# Design review: a minibinder for a thioredoxin-like protein

## The starting design and its footprint

The starting design was a 90-residue minibinder against a thioredoxin-like fold domain-containing protein from an Anaerolineae bacterium. All structures and binding outcomes here were computed, and none was measured.

Target: MLQVKVLGSGCPNCKRLEAETRAALDAAHIAYELEKVTDFDQIAAFGVLSTPGLVMNGKVVSSGKIPARSRITEWAKEIEAVTE

Starting binder: SSGEERRRIRRMRRLLEFARKLIRRAREIVRRGADNIPENAESFLETLREYLEKFREELRRIPRLRRQIEEIIRNLEEVIRELREVMRAQ

Predicted complex (target, then binder):
């Protein structure tokens, strides 16, 4: 099961990233759990200099933007293939 | 309790260290100038503002680190102004 984290203070872009990520993974029928990380200390620990950040199985795949849904799906599939 | 206070101080020290990374990155962008503004510069600027606000909130809560927090606040205010100026010149 893919472990997804959305990093950010809960700003509009952070909410948009969460929505786009859920939509992409749902449409691709990828099983996932998604956590919103809003604590500054935890966000800093990921080393993300620009929020929102997208993390999949501990790997930062995007920061400072809202990627296209097709890119989100590609990253999820690549990461599952490696960690399986 | 003193355990909770020690934990809060350790978390703030880590956050201060990270803020120094943000400031160094901001200074690098400013140094490179208007022709080299990264794609995510607007998001980065917003992130700097969020950290500035966080440190302003924490200033009164952690007297032991007051001087370090004040320094970071001044530096964040400076680089935010400089980054905005470079981004306008674009």

The binder presented two helices. The first ran past the target's helical Phe40, Asp41 and Ala44 to its loop residues Gly47 and Leu49. The second also touched target Phe40 and Leu49, and hydrogen-bonded to the target's loops at Ser9, Thr51 and Gly64.

Each variant carried mutations in the binder and was compared with the template, the best design up to that point.

## Around the target's Leu49

The first variant changed leucine 22 to phenylalanine and phenylalanine 44 to leucine. The original residues, on the first and second helices respectively, both rested against target Leu49. My guess from the modelling is that the pair greatly weakened binding. No reliable pose emerged. Swapping large and small side chains may have spoiled the fit, but neither mutation could be blamed individually.

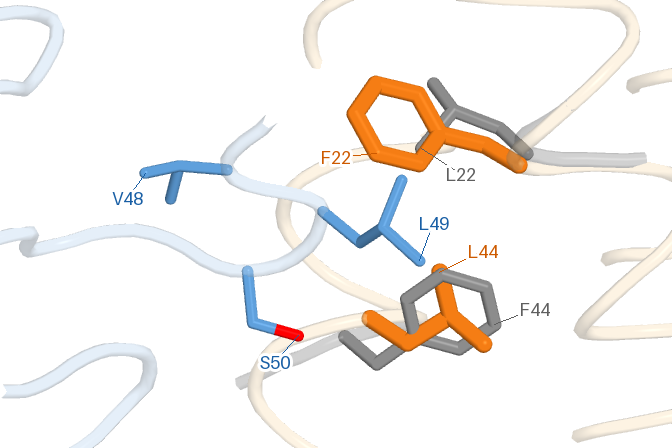
Leucine 22 to phenylalanine and phenylalanine 44 to leucine, laid onto the template's pose near target Val48, Leu49 and Ser50, with old side chains gray, new ones orange and target residues blue. Only one of the repeated predictions is pictured each time, with dashes for its possible hydrogen bonds; the text follows the consensus of the predictions, so the two can differ.

The next changed only phenylalanine 44 to tryptophan, at the same contact with target Leu49. The bottom line was much poorer predicted binding. The model could not place this variant confidently, perhaps because the larger ring did not fit.

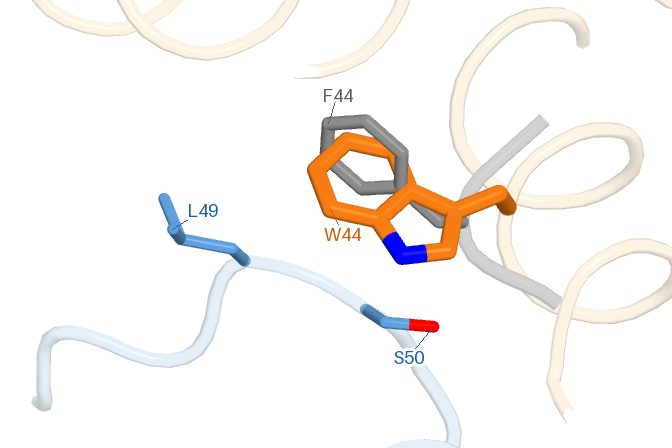
Phenylalanine 44 to tryptophan, beside target Leu49 and Ser50.

Another combined phenylalanine 18 to tyrosine with leucine 22 to tyrosine. On the first helix, Phe18 had covered target Ala44, Gly47 and Leu49, and Leu22 had met that same leucine. The combination was expected to lower affinity sharply. It gave no dependable pose. Two hydroxyls on a nonpolar patch could be costly, though their effects were not separated here.

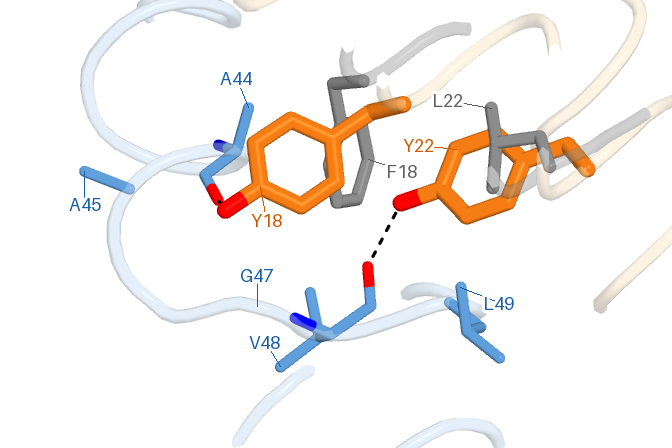
Phenylalanine 18 and leucine 22 to tyrosine, near target Ala44, Gly47 and Leu49.

## Along the target's Phe40 helix

Arginine 14 to asparagine came with tyrosine 51 to phenylalanine. Arg14, on the first helix, had formed a salt bridge with target Asp41, while Tyr51, on the second, lay against target Phe40. This variant probably bound far worse, according to the model. Its placement was uncertain, and the lost charge, the lost hydroxyl or both could have been responsible.

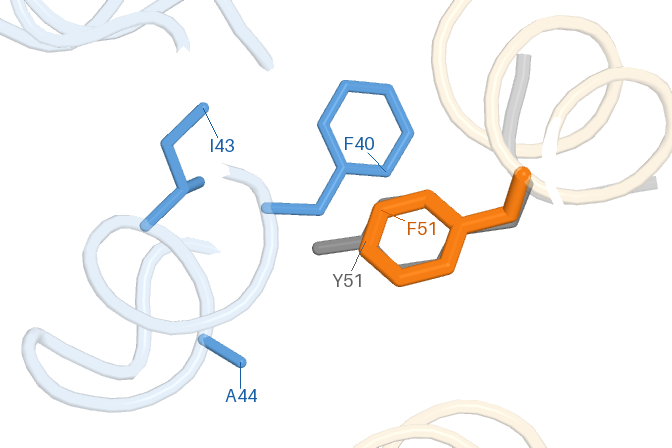
Tyrosine 51 to phenylalanine, near target Phe40, Ile43 and Ala44.

Leucine 15 to methionine altered a first-helix contact with target Phe40. It yielded a binder predicted to grip less firmly than the template. Met15 still reached the ring, but binder Arg25 lost touch with target Leu49. The more flexible side chain may have shifted how the helix sat.

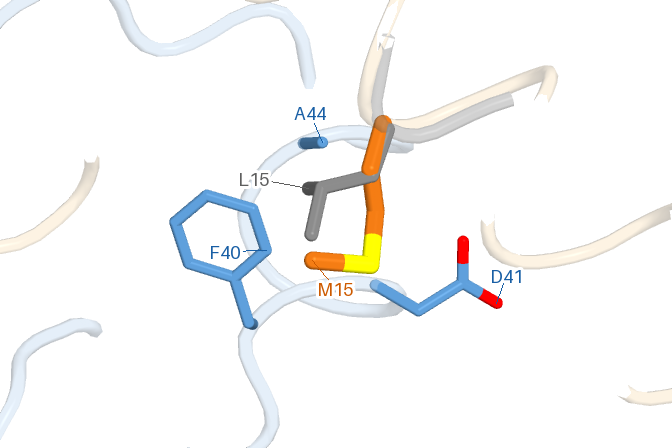
Leucine 15 to methionine, near target Phe40, Asp41 and Ala44.

## The first helix over Gly47 and Leu49

Phenylalanine 18 to tyrosine was then tried alone, at the ring covering target Ala44, Gly47 and Leu49. Its computed binding fell far short of the template's. No convincing pose remained, which suggested that this close, nonpolar contact had no room or partner for a hydroxyl.

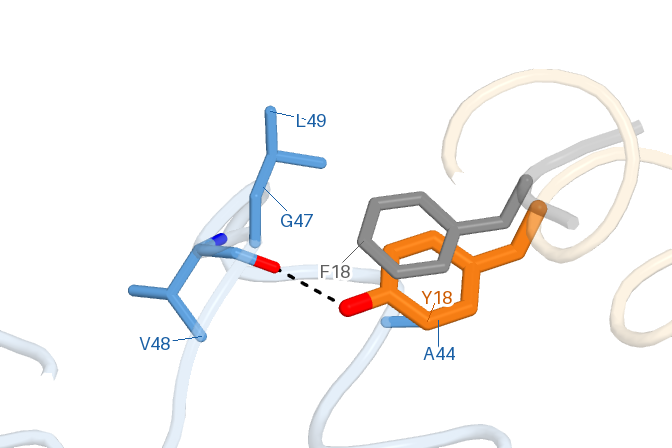
Phenylalanine 18 to tyrosine, facing target Ala44, Gly47, Val48 and Leu49.

Farther along the helix, arginine 25 to aspartate replaced a long side chain that leaned on target Leu49. My reading of the prediction is that it weakened binding severely. The pose became unreliable. Aspartate offers little hydrocarbon for covering a leucine, and it favors helices less than arginine does.

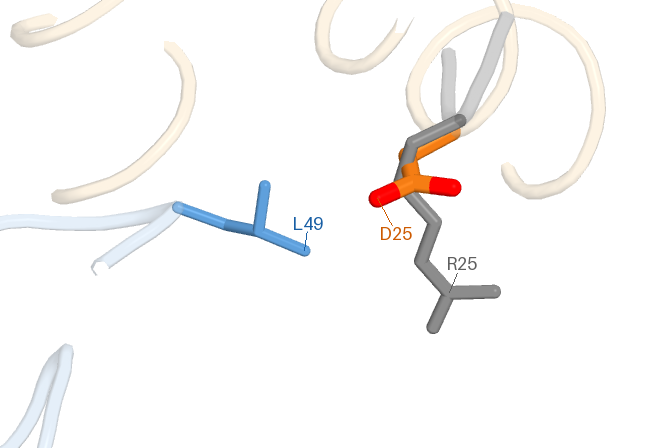
Arginine 25 to aspartate, beside target Leu49.

Arginine 25 to proline changed the same contact with target Leu49. The computed verdict was much poorer binding. No trustworthy complex appeared, plausibly because proline lacks both reach and the backbone hydrogen that a helix needs.

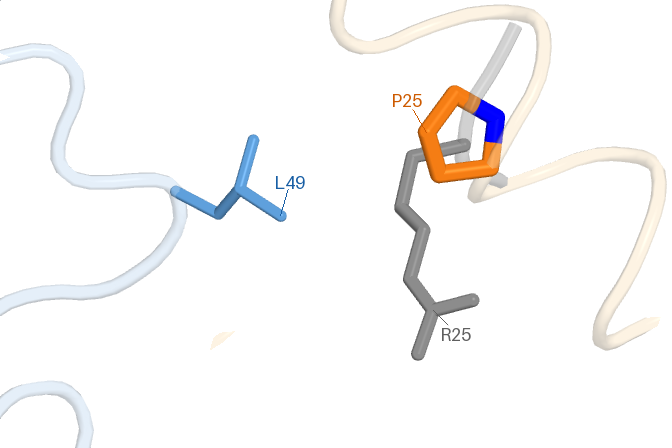
Arginine 25 to proline, beside target Leu49.

Arginine 25 to leucine put a wholly nonpolar residue at that contact. It was expected to reduce affinity greatly. The model again found no secure placement. Hydrophobicity alone did not seem sufficient, and the position may have suited an unbranched stem with a polar tip.

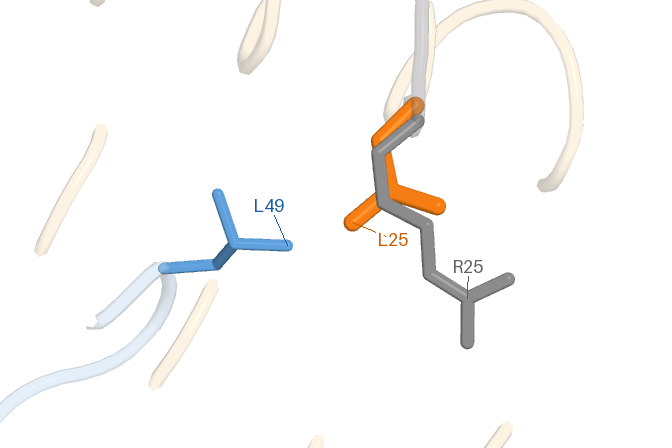
Arginine 25 to leucine, beside target Leu49.

## The second helix at Phe40 and Ser9

Lysine 54 to phenylalanine replaced a second-helix residue lying against target Phe40. This variant probably bound better, by the model's account, and became the template. Phe54 kept the contact, while binder Arg11 gained a salt bridge to target Asp39 and binder Leu15 reached target Asp41. A rigid aromatic ring likely covered the target's phenylalanine better than a flexible, charged chain had.

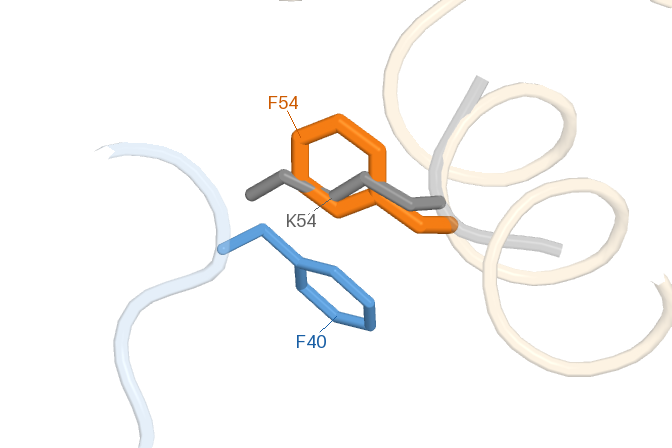
Lysine 54 to phenylalanine, against target Phe40.

On that template, arginine 25 to methionine was paired with glutamate 50 to arginine. Arg25 had touched target Leu49, and second-helix Glu50 had hydrogen-bonded to target Ser9 and touched Phe40. The resulting binder was modelled to grip far less firmly. Yet Met25 still met Leu49, and Arg50 kept Glu50's contacts while adding the target's Ser9 backbone and Cys11. The contacts did not explain the loss, and neither mutation was isolated.

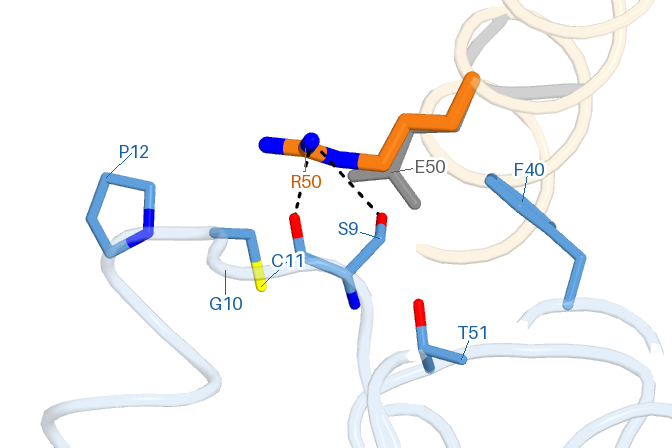
Glutamate 50 to arginine, near target Ser9, Cys11, Phe40 and Thr51.

Tyrosine 51 to phenylalanine was next made by itself, at its contact with target Phe40. In predicted binding, it badly underperformed the template. No credible pose was found. Only the hydroxyl had been removed, so that group appeared to matter, although no hydrogen bond to the target accounted for it.

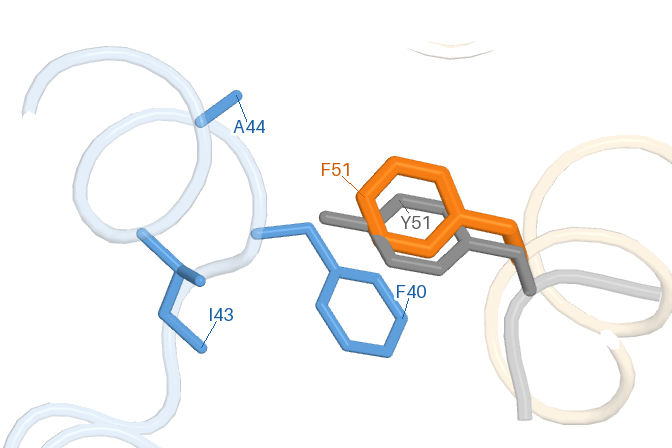
Tyrosine 51 to phenylalanine, near target Phe40, Ile43 and Ala44.

## Beside the target's Gly64

Alanine 34 to proline accompanied serine 43 to alanine. Ala34, in a loop, had no steady contact with the target. Ser43, on the second helix, touched target Gly64 and hydrogen-bonded to its backbone. My guess from the calculation is that the pair strengthened binding, and both were carried forward. Pro34 made no lasting contact either, and Ala43 stayed against Gly64 without the hydrogen bond. Proline may have stiffened the loop, or alanine may have steadied the helix, but the credit could not be divided.

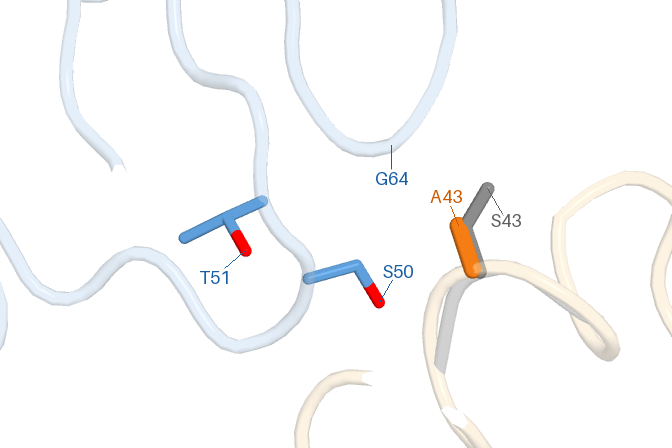
Serine 43 to alanine, near target Ser50, Thr51 and Gly64.

## Back at Phe40 and Asp41

Tyrosine 51 to phenylalanine was repeated on the updated template, where the tyrosine still met target Phe40. The bottom line was far poorer computed binding. The pose was again uncertain, reinforcing the inference that the hydroxyl had a role the contacts did not reveal.

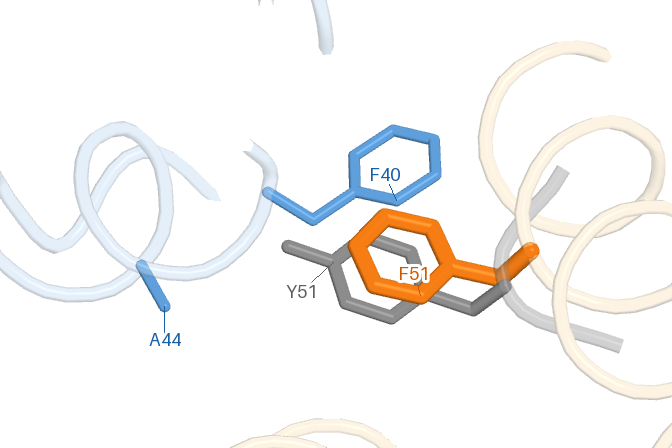
Tyrosine 51 to phenylalanine, beside target Phe40 and Ala44.

Arginine 14 to tyrosine replaced the residue that formed a salt bridge with target Asp41. It was expected to cut affinity steeply. No firm pose resulted. Like the earlier asparagine, tyrosine had no positive charge to offer the aspartate, which was the likeliest explanation.

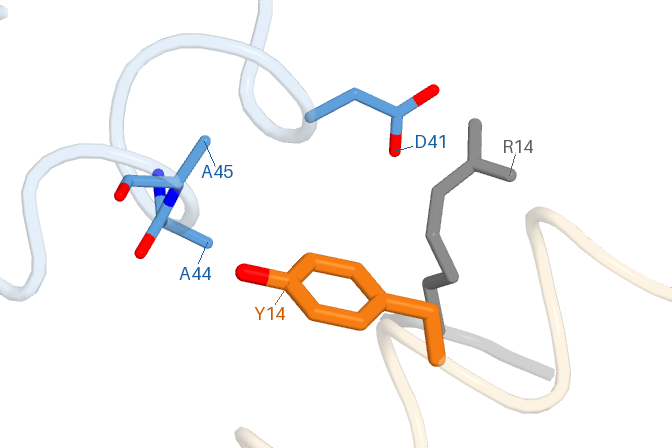
Arginine 14 to tyrosine, near target Asp41, Ala44 and Ala45.

## The target's Leu49 and Ser50 loop

Arginine 25 to glutamate reversed the charge at the first helix's contact with target Leu49. The variant was predicted to bind about equally well, and the template stayed. Glu25 preserved the contact. An unbranched, helix-friendly stem with a polar end may have mattered more than the sign of the charge, although aspartate, proline and leucine had been tested on an earlier template.

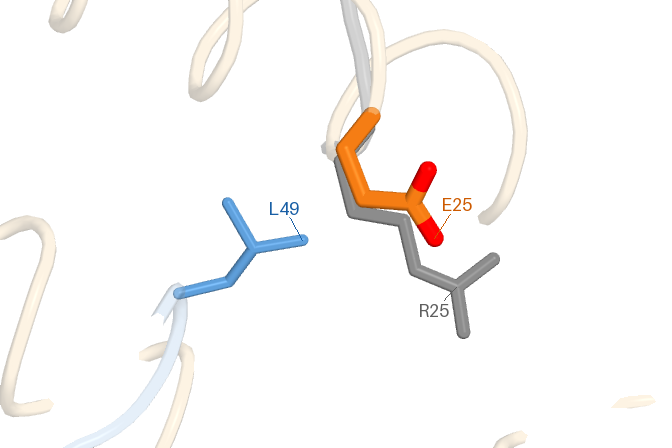
Arginine 25 to glutamate, beside target Leu49.

Asparagine 40 to aspartate changed a binder loop residue that touched target Gly64. It produced a binder modelled to grip more firmly, which became the template. Asp40 kept that contact and also settled against target Ser50, forming a hydrogen bond. The carboxylate was probably a better acceptor for the serine than the amide had been.

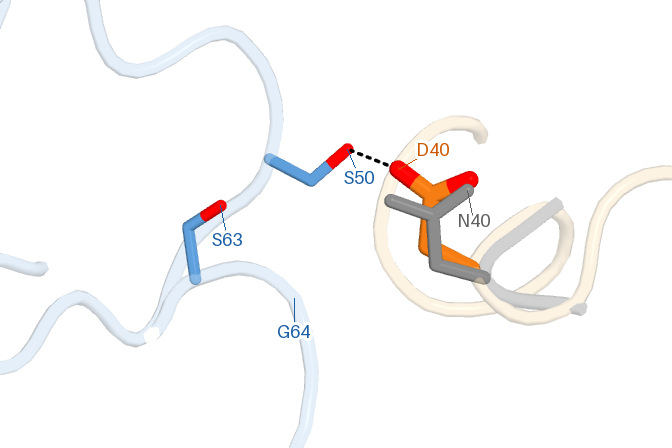
Asparagine 40 to aspartate, near target Ser50, Ser63 and Gly64.

Phenylalanine 44 to arginine replaced the second-helix ring against target Leu49. Its predicted binding trailed the template's, so it was not kept. Arg44 still touched Leu49, but binder Phe18 no longer did. The original ring may have helped organize the packing around that leucine.

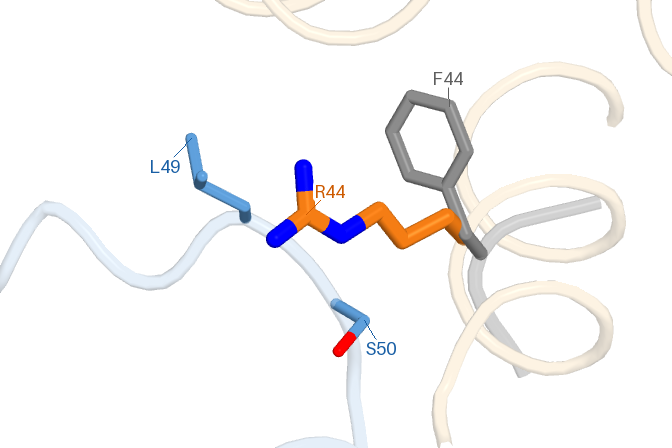
Phenylalanine 44 to arginine, beside target Leu49 and Ser50.

## The resulting design

The best design combined alanine 34 to proline, asparagine 40 to aspartate, serine 43 to alanine and lysine 54 to phenylalanine. It was predicted to bind far better than the start, with a confidently modelled interface.

Final binder: SSGEERRRIRRMRRLLEFARKLIRRAREIVRRGPDNIPEDAEAFLETLREYLEFFREELRRIPRLRRQIEEIIRNLEEVIRELREVMRAQ

In this model, binder Lys21 also touched target Leu49, binder Arg25 hydrogen-bonded to target Ser50, and binder Glu39 formed a salt bridge with target Lys65.

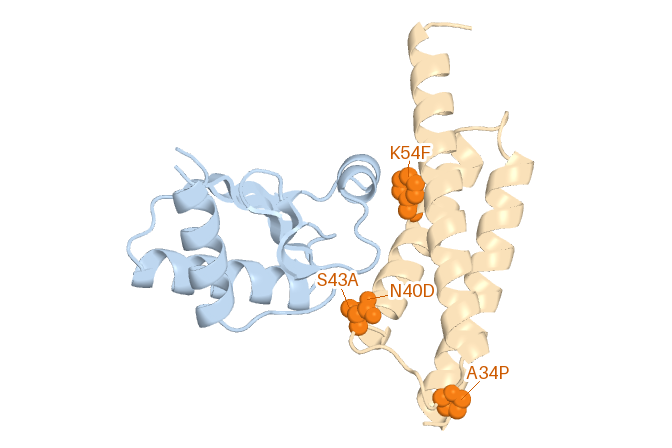
The final complex, with the target pale blue, the binder pale orange and side chains that differ from the start shown as orange spheres.

## What this target wants

The predictions favored closely fitted cover for two hydrophobic target residues. Phe40 was best served by binder Leu15, Tyr51 and Phe54. Leu49 was best served by binder Phe18, Phe44 and Leu22, though the last was never varied alone, with arginine or glutamate at position 25.

Around these patches, the models favored a positive charge at binder position 14 for target Asp41 and aspartate at binder position 40 for target Ser50. Alanine at 43 and proline at 34 were supported only as a pair. Binder Thr47 and Glu50 retained their hydrogen bonds to target Thr51 and Ser9 respectively, but their individual value was untested.

The predictions argued against adding a hydroxyl at binder position 18, removing the one at 51, or neutralizing 14. They also disfavored methionine at 15, tryptophan or arginine at 44, and aspartate, proline or leucine at 25.